Scientist: The target is an IrrE N-terminal-like domain-containing protein.

Target sequence: MKVERMGEKAKAEIKVCGITYLVIVQEHFKAYDDERNLWGYCDYERQIIYVRESLSEERKRQVLIHELTHAMLQEAGYKEQDEDLVTRFSIILHQVLIDNPKLFNV

Starting minibinder: QNLSSKELLKALKDAFKKYLPPEVFSKEGYEKVKEKAKTSEEAKKIYERAKANREELEKAVKEGDPKKILMKGMLYAVAMVKGLKIN

Backbone model:
């Protein structure tokens, strides 16, 4: 995972099964954010992962990993995703990355 | 930083065992999913995904690619969870 900051927003590119997703940190995600106060969102059509800017850095990391799990499953062919399963796998992924930072350069 | 691919695979399995049914990682569980493949086209597709992801995981371990090990390990586990749930 690579993060590049541009002006007031952090941007990164993550390749998922050969598909490039852009990670955008911003406070509002237009039509999906105005009344639900979403912390993150994965837009498969535009290949964008949004993470809410106001979150702590630790929470941003958690949200990013959750949305990345959605992207991984989508690009692997699981278009109908069980949110409980996504949550379980994202917790596992987060634990592995945090417990082994030197192995994954994170 | 210098974890071997086998040590990474073990760490991944240990993490999965905290949050997923133990049958996901057992020989018995794999055989159950394989036997269910005989009962429907849906079960067959799920088994084929599990088999393919297991083969790719084994390849990733031999190559020493930690990102592929994580990815294929997760996808194998997803297929196994689905295969164990299908009737």
């Amino acid at each position: 995972m690579k993060v590049e900051r541009m002006g007031e927003k952090a941007k990164a590119e993550i390749k998922v099964c050969g598909i490039t997703y852009l990670v955008i940190v911003q406070e509002h995600f237009k039509a999906y954010d105005d009344e639900r106060n979403l912390w993150g969102y994965c837009d498969y059509e535009r290949q964008i992962i949004y993470v809410r800017e106001s979150l702590s850095e630790e929470r941003k990391r958690q949200v990013l990993i959750h949305e990345l799990t959605h992207a991984m499953l989508q690009e692997a062919g699981y278009k109908e995703q069980d949110e409980d399963l996504v949550t379980r796998f994202s917790i596992i992924l987060h634990q592995v990355l945090i417990d082994n930072p030197k192995l994954f350069n994170v | 930083q210098n974890l071997s691919s086998k040590e990474l695979l073990k760490a991944l399995k240990d993490a999965f065992k905290k949050y997923l049914p133990p049958e996901v990682f057992s020989k018995e569980g794999y055989e159950k999913v394989k036997e269910k493949a005989k009962t429907s086209e849906e079960a067959k597709k799920i088994y084929e995904r599990a088999k393919a992801n297991r083969e790719e995981l084994e390849k990733a371990v031999k190559e020493g690619d930690p990102k592929k090990i994580l990815m294929k390990g997760m996808l194998y586990a997803v297929a196994m969870v689905k295969g164990l749930k299908i009737n």

Colleague: All structures and binding effects here are computed predictions, not measurements.

Scientist: Were the binder to carry Arg49Ser, how would it fare against our template, the starting design?

Colleague: Likely on par, so the template stays. Arg49, in helix 3, hydrogen-bonds to the backbone of target Gly77 and rests against target Tyr78. The mutant cannot be placed reliably, leaving serine's role unclear.

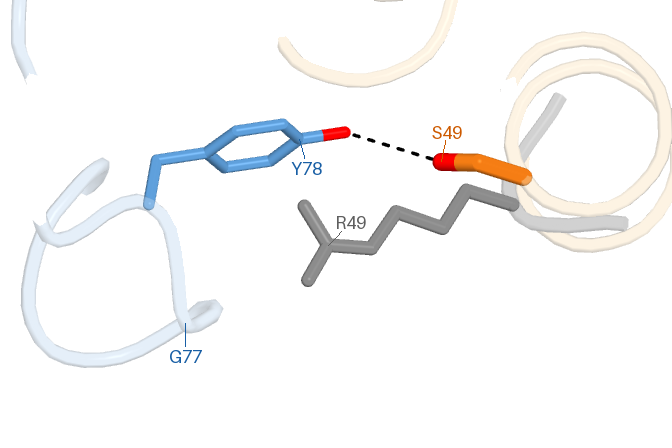
Arg49Ser near target Gly77 and Tyr78, with the old side chain gray, the new orange and target residues blue. Dashes in these pictures mark polar contacts in a single prediction; only those that persist from model to model count as bonds in the text.

Scientist: Do Phe16Tyr and Ala79Ile together do anything to binding?

Colleague: Not really; the pair is predicted to be neutral and isn't kept. Phe16, in helix 1, lies against target Phe89 and Ile92, while Ala79, in helix 4, grazes target Tyr78. Where their replacements sit is uncertain.

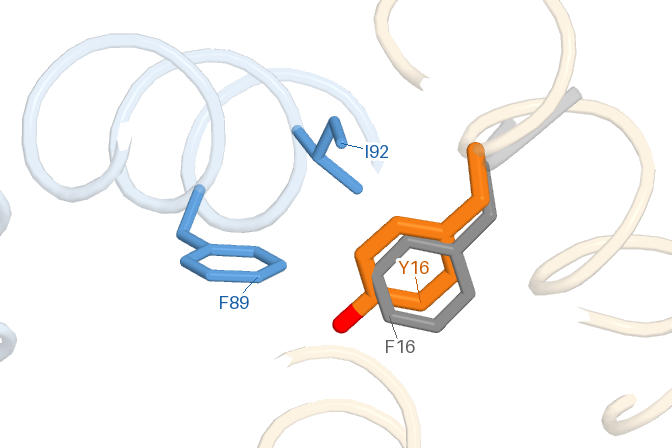
Phe16Tyr beside target Phe89 and Ile92.

Scientist: Would skipping the mutant with Leu3Ser, Phe16Trp and Arg49Ile mean missing a better binder?

Colleague: No, predicted binding is about the same, so we leave it. It alters side chains that meet target Asn100, Phe89, Ile92, Gly77 and Tyr78, but yields no dependable structure to explain the tie.

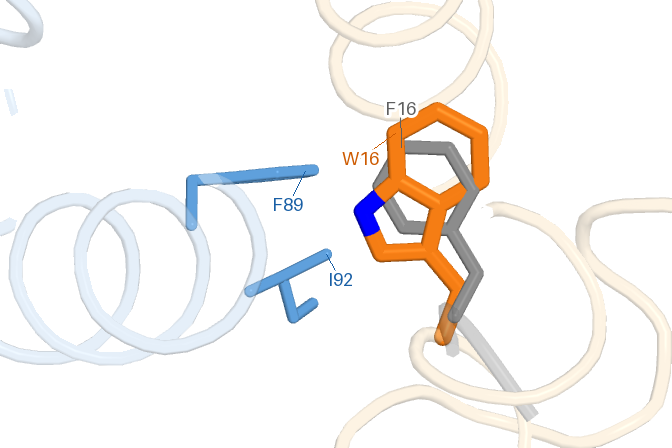
Phe16Trp with target Phe89 and Ile92.

Scientist: Do Tyr19Trp, Ala77Leu and Ala79Phe make the binder less effective?

Colleague: Yes, in the predictions, so they are discarded. Tyr19, in helix 1, contacts target Ile91 and Ile92 and makes a backbone hydrogen bond with target Arg88. Binder Ala77 meets target Phe89. All three substitutions add bulk, so crowding is possible, but the mutant's placement is unresolved.

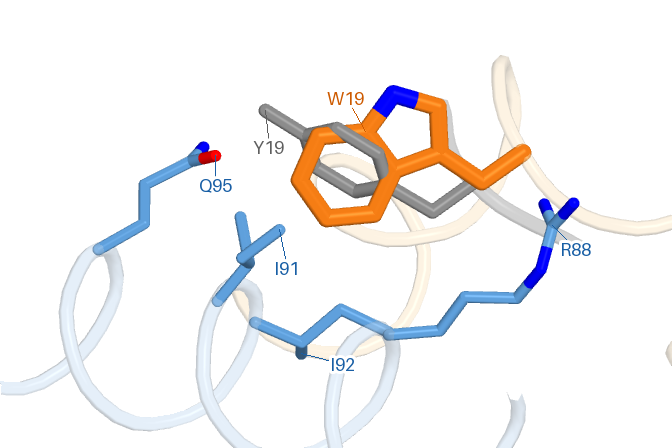
Tyr19Trp, overlaid on the earlier design's pose, with target Arg88, Ile91, Ile92 and Gln95.

Scientist: How would Phe16Met fare against the template?

Colleague: It is predicted to bind better and becomes the template. Methionine keeps the contact with target Ile92 and loses that with Phe89. A flexible hydrophobic chain may fit here more comfortably than a rigid ring.

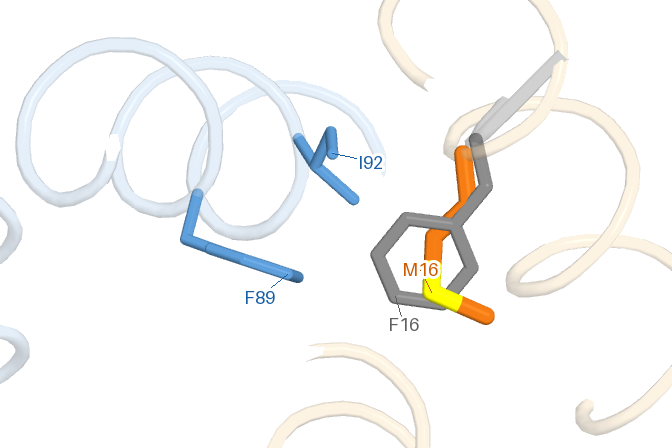
Phe16Met alongside target Phe89 and Ile92.

Scientist: On this template, does Arg49Ser do anything?

Colleague: Yes, it weakens predicted binding, so arginine stays. Serine hydrogen-bonds to target Tyr78, whereas arginine lies against it. That packing may be worth more in this background, although the same substitution is neutral in the starting design.

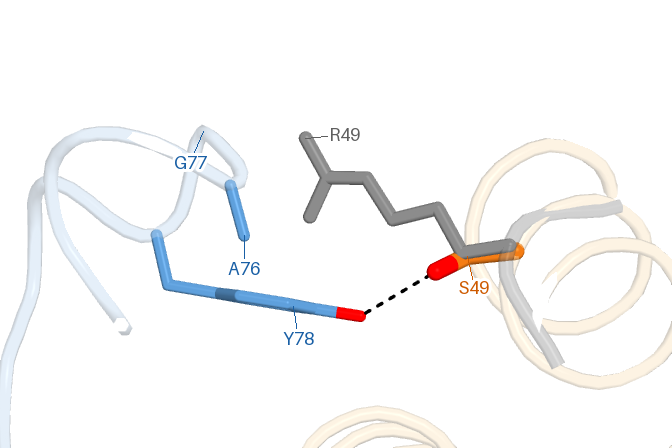
Arg49Ser near target Ala76, Gly77 and Tyr78.

Scientist: Would I miss a better binder by dropping the combination of Met16Phe, Arg49Lys and Met71Ile?

Colleague: No, drop it; predicted binding falls sharply. It undoes the favorable methionine and alters the binder's contacts with target Tyr78, Cys17 and Met72. No trustworthy pose emerges, and the blame can't be divided.

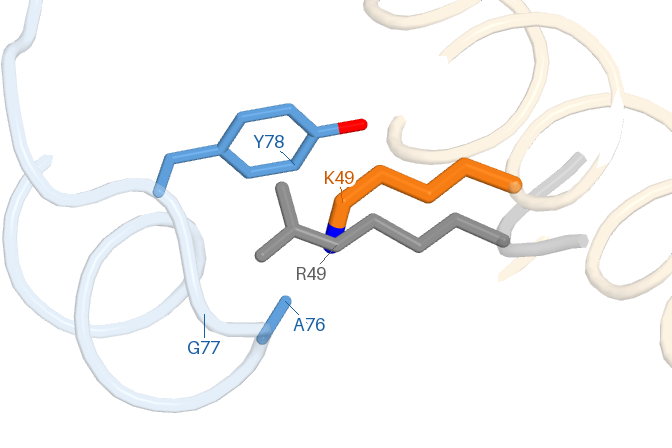
Arg49Lys with target Ala76, Gly77 and Tyr78.

Scientist: Does Lys82Trp render the binder less effective?

Colleague: Yes, computed binding is weaker, so lysine stays. Both side chains reach from helix 4 to lean on target Tyr78, so the contacts don't explain the loss.

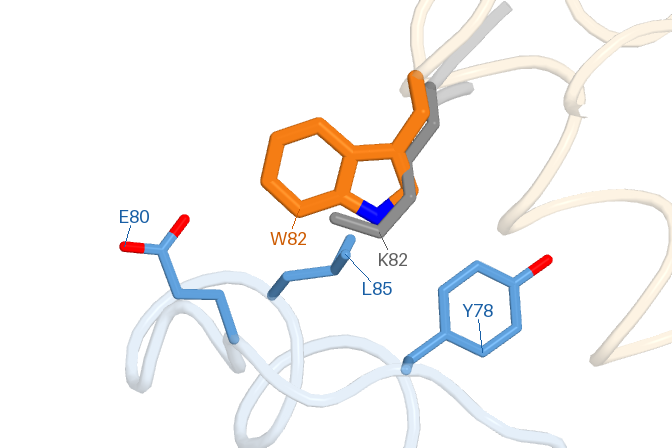
Lys82Trp among target Tyr78, Glu80 and Leu85.

Scientist: Were the binder to carry Leu3Ile, how would it compare?

Colleague: Likely level with the template, which stands. Leu3, early in helix 1, has no persistent partner here. Isoleucine reaches target Leu103, but binder Leu20 loses target Ile92, perhaps offsetting that.

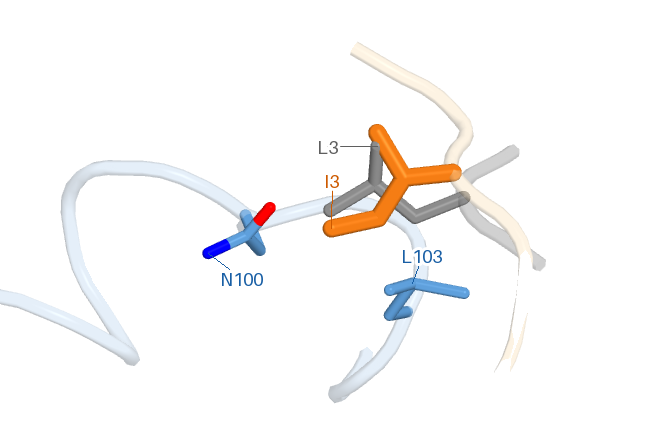
Leu3Ile near target Asn100 and Leu103.

Scientist: Does Pro66Thr affect binding at all?

Colleague: Yes, it strengthens predicted binding and is carried forward. Proline, in helix 4, sits against target Phe104; threonine only brushes that residue and Leu103, while binder Glu7 gains contact with target Leu103. Replacing rigid proline may let the helices settle differently.

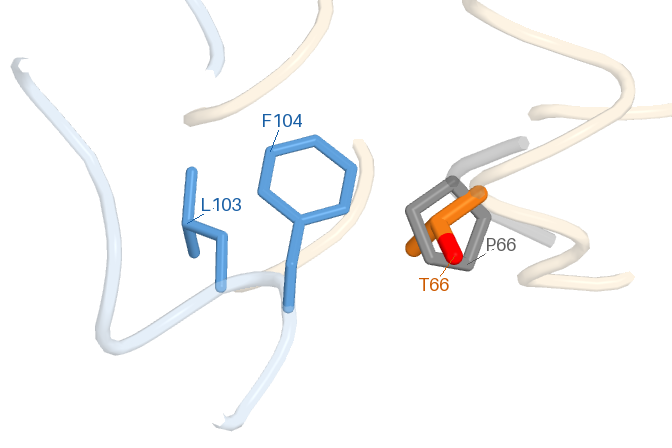
Pro66Thr beside target Leu103 and Phe104.

Scientist: If I leave out Leu20Gln, am I missing a better binder?

Colleague: No, leave it out; it is predicted to bind far worse. Leu20, in a loop, nestles against target Phe89 and Ile92, and glutamine retains only Phe89. A polar amide probably suits this greasy patch poorly, even though other binder residues gain contacts there.

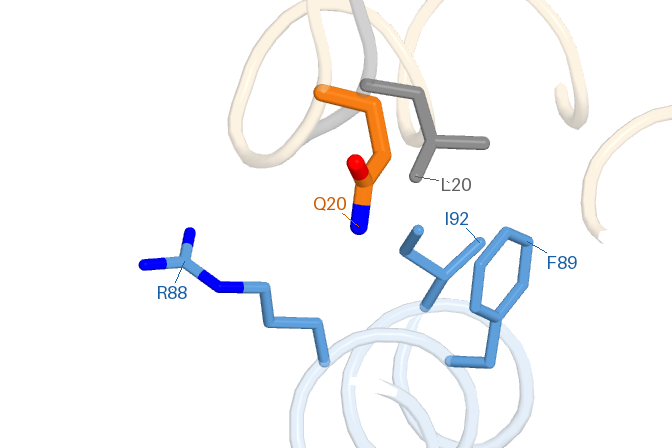
Leu20Gln with target Arg88, Phe89 and Ile92.

Scientist: Do Gln1Asn, Lys67Arg and Val81Tyr together make it less effective?

Colleague: No, more effective by prediction, and this mutant becomes the template. Val81, in helix 4, just skims target Leu85; tyrosine lies against target Leu85, Arg88 and Phe89 and hydrogen-bonds to Arg88. Binder position 1 still has no lasting contact, and Arg67 newly grazes target Phe104. Tyrosine's ring and hydroxyl offer a plausible explanation, but no mutant isolates that substitution.

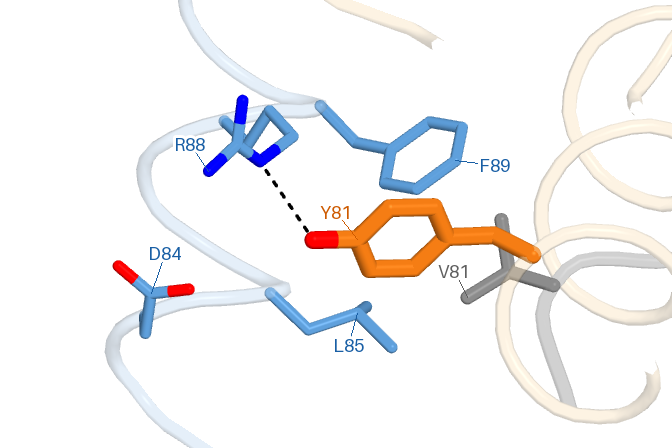
Val81Tyr among target Asp84, Leu85, Arg88 and Phe89.

Scientist: How would Ser4Phe with Arg49Leu fare?

Colleague: The model puts it far below the template, so neither is kept. Phenylalanine, in helix 1, makes fuller contact with target Leu103 than serine. Leucine still meets target Tyr78 but loses arginine's hydrogen bond to the backbone of target Gly77. That may matter, though either substitution could be responsible.

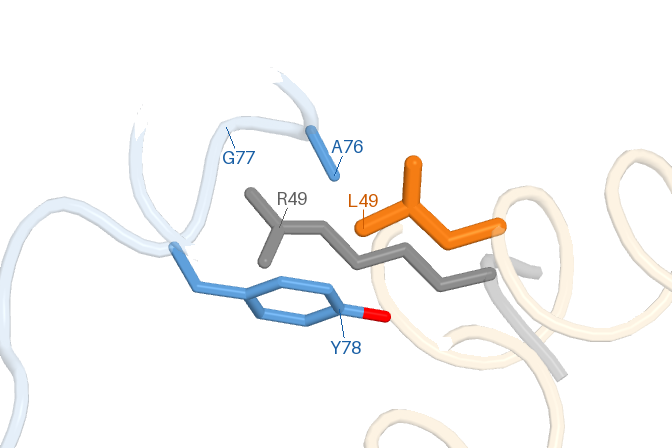
Arg49Leu near target Ala76, Gly77 and Tyr78.

Scientist: Does Leu3Ile do anything on the current template?

Colleague: Not really; it is again predicted to be neutral and isn't adopted. Isoleucine meets target Asn100 and Leu103, where leucine has no stable contact, while binder Met71 loses target Val16.

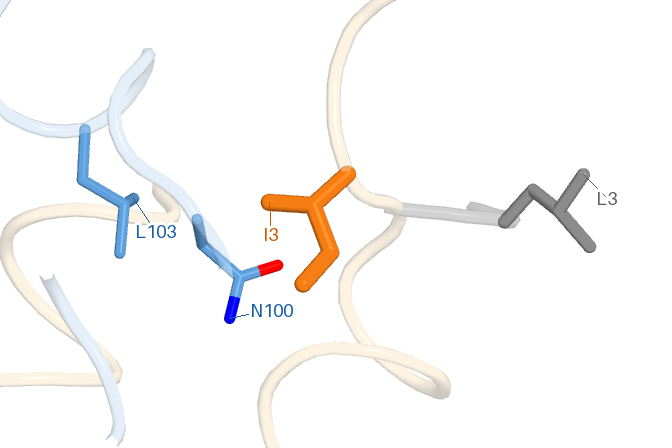
Leu3Ile with target Asn100 and Leu103, the old binder overlaid on the new pose.

Scientist: Would passing over Lys82Met cost me a better binder?

Colleague: No, expected binding is about the same, so lysine remains. Both contact target Tyr78 and Leu85, suggesting that a slender chain matters more here than charge. That would also fit tryptophan's poorer showing.

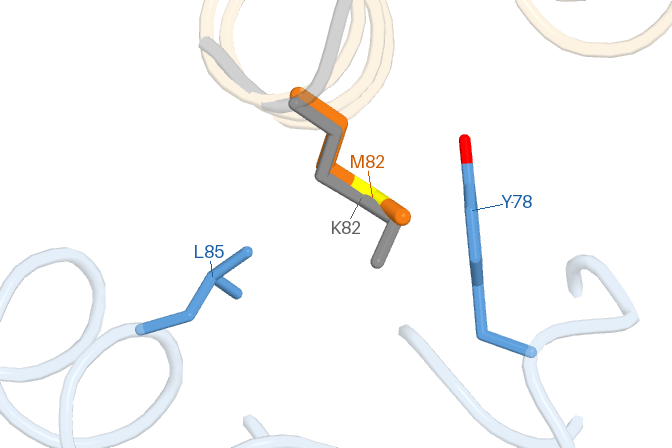
Lys82Met beside target Tyr78 and Leu85.

Scientist: Do Ala11Ser and Val61Leu render the binder less effective?

Colleague: No, predicted binding improves, and both join the template. Ala11, in helix 1, lightly touches target Val96 and Asn100; serine hydrogen-bonds to that asparagine. Position 61, in helix 3, has no consistent target contact either way. Binder Leu12 and Leu70 also gain target Val96, so the pair may improve the overall fit, but I can't separate their effects.

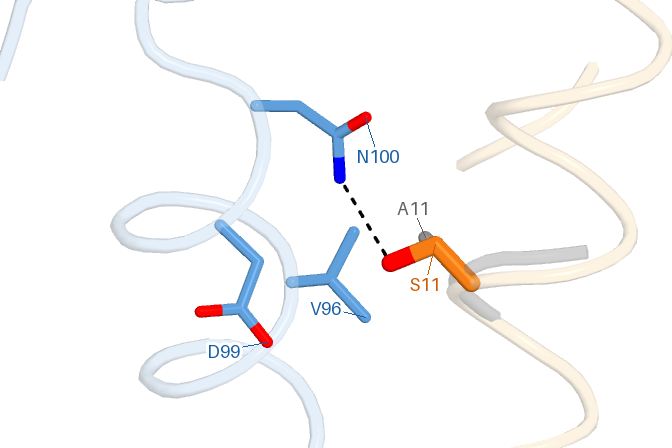
Ala11Ser near target Val96, Asp99 and Asn100.

Scientist: Were it to carry Leu20Ile and Met71Glu, how would it do?

Colleague: Likely on par, leaving the template unchanged. Isoleucine preserves leucine's contacts with target Arg88, Phe89 and Ile92. In helix 4, glutamate trades methionine's contact with target Met72 for packing against target Cys17 and a hydrogen bond to its backbone, possibly an even exchange.

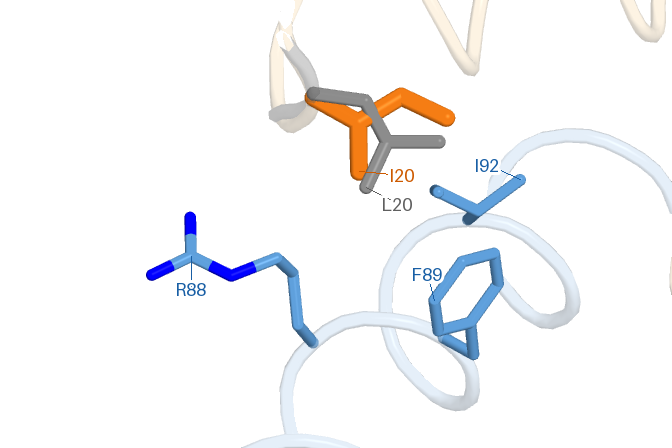
Leu20Ile with target Arg88, Phe89 and Ile92.

Scientist: Does Ala15Leu change binding?

Colleague: Yes, it weakens modelled binding, so alanine stays. Ala15, in helix 1, meets target Gln95. Leucine also reaches target Val96, but binder Leu12 loses that residue and binder Thr66 loses target Leu103. The extra bulk may displace useful packing.

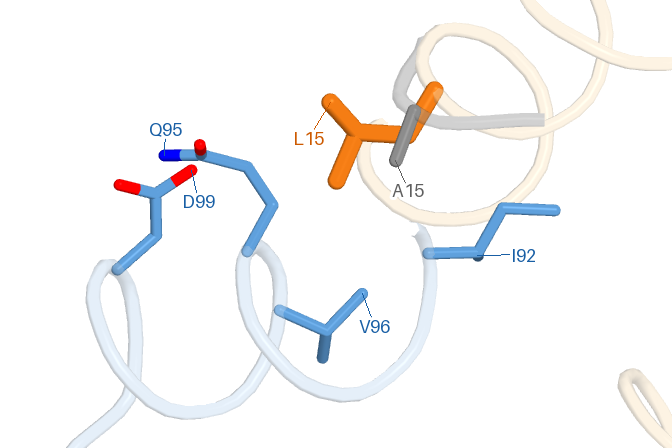
Ala15Leu among target Ile92, Gln95, Val96 and Asp99.

Scientist: Would dropping the mutant with Leu75Val, Ala77Tyr and Val78Leu mean missing a better binder?

Colleague: No, drop it; predicted binding declines steeply. In helix 4, Leu75 meets target Met72 and Ala76, Ala77 meets target Phe89, and Val78 meets target Leu73, Tyr78 and Phe89. Resizing all three may spoil a close fit, but there is no reliable structure to confirm it.

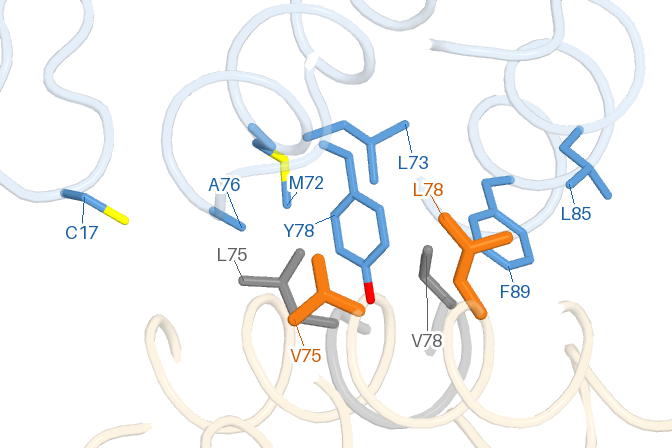
Val78Leu and Leu75Val with target Cys17, Met72, Leu73, Ala76, Tyr78, Leu85 and Phe89.

Scientist: Which design comes out best overall?

Colleague: The one carrying Gln1Asn, Ala11Ser, Phe16Met, Val61Leu, Pro66Thr, Lys67Arg and Val81Tyr. It is predicted to bind far better than the start, with a confidently modelled interface.

Its sequence: NNLSSKELLKSLKDAMKKYLPPEVFSKEGYEKVKEKAKTSEEAKKIYERAKANREELEKALKEGDTRKILMKGMLYAVAMYKGLKIN

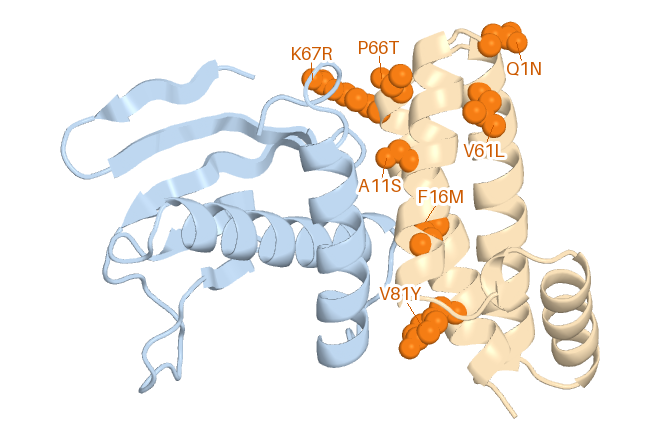
The final complex, with the target pale blue, the binder pale orange and side chains that differ from the start as orange spheres.

Scientist: So what does this target want from a binder?

Colleague: The predictions favor a largely hydrophobic face built from helices 1 and 4. Binder Met16, Tyr19 and the loop's Leu20 gather around target Ile92; Met74, Ala77 and Val78 surround target Phe89; Leu75 covers target Met72 and Ala76; and Leu8 and Leu70 meet target Phe104.

On the binder, they favor flexible methionine at 16, leucine or isoleucine at 20, threonine over proline at 66, and a slim chain at 82. Arg49, Ser11 and Tyr81 supply hydrogen bonds to target Gly77, Asn100 and Arg88, respectively, though the serine and tyrosine are supported only alongside other substitutions.

They disfavor polar glutamine at 20, extra bulk at 15 or 82, and resizing 75, 77 and 78 together. Every mutant that enlarges Ala77 fares worse, and none that replaces Arg49 improves predicted binding.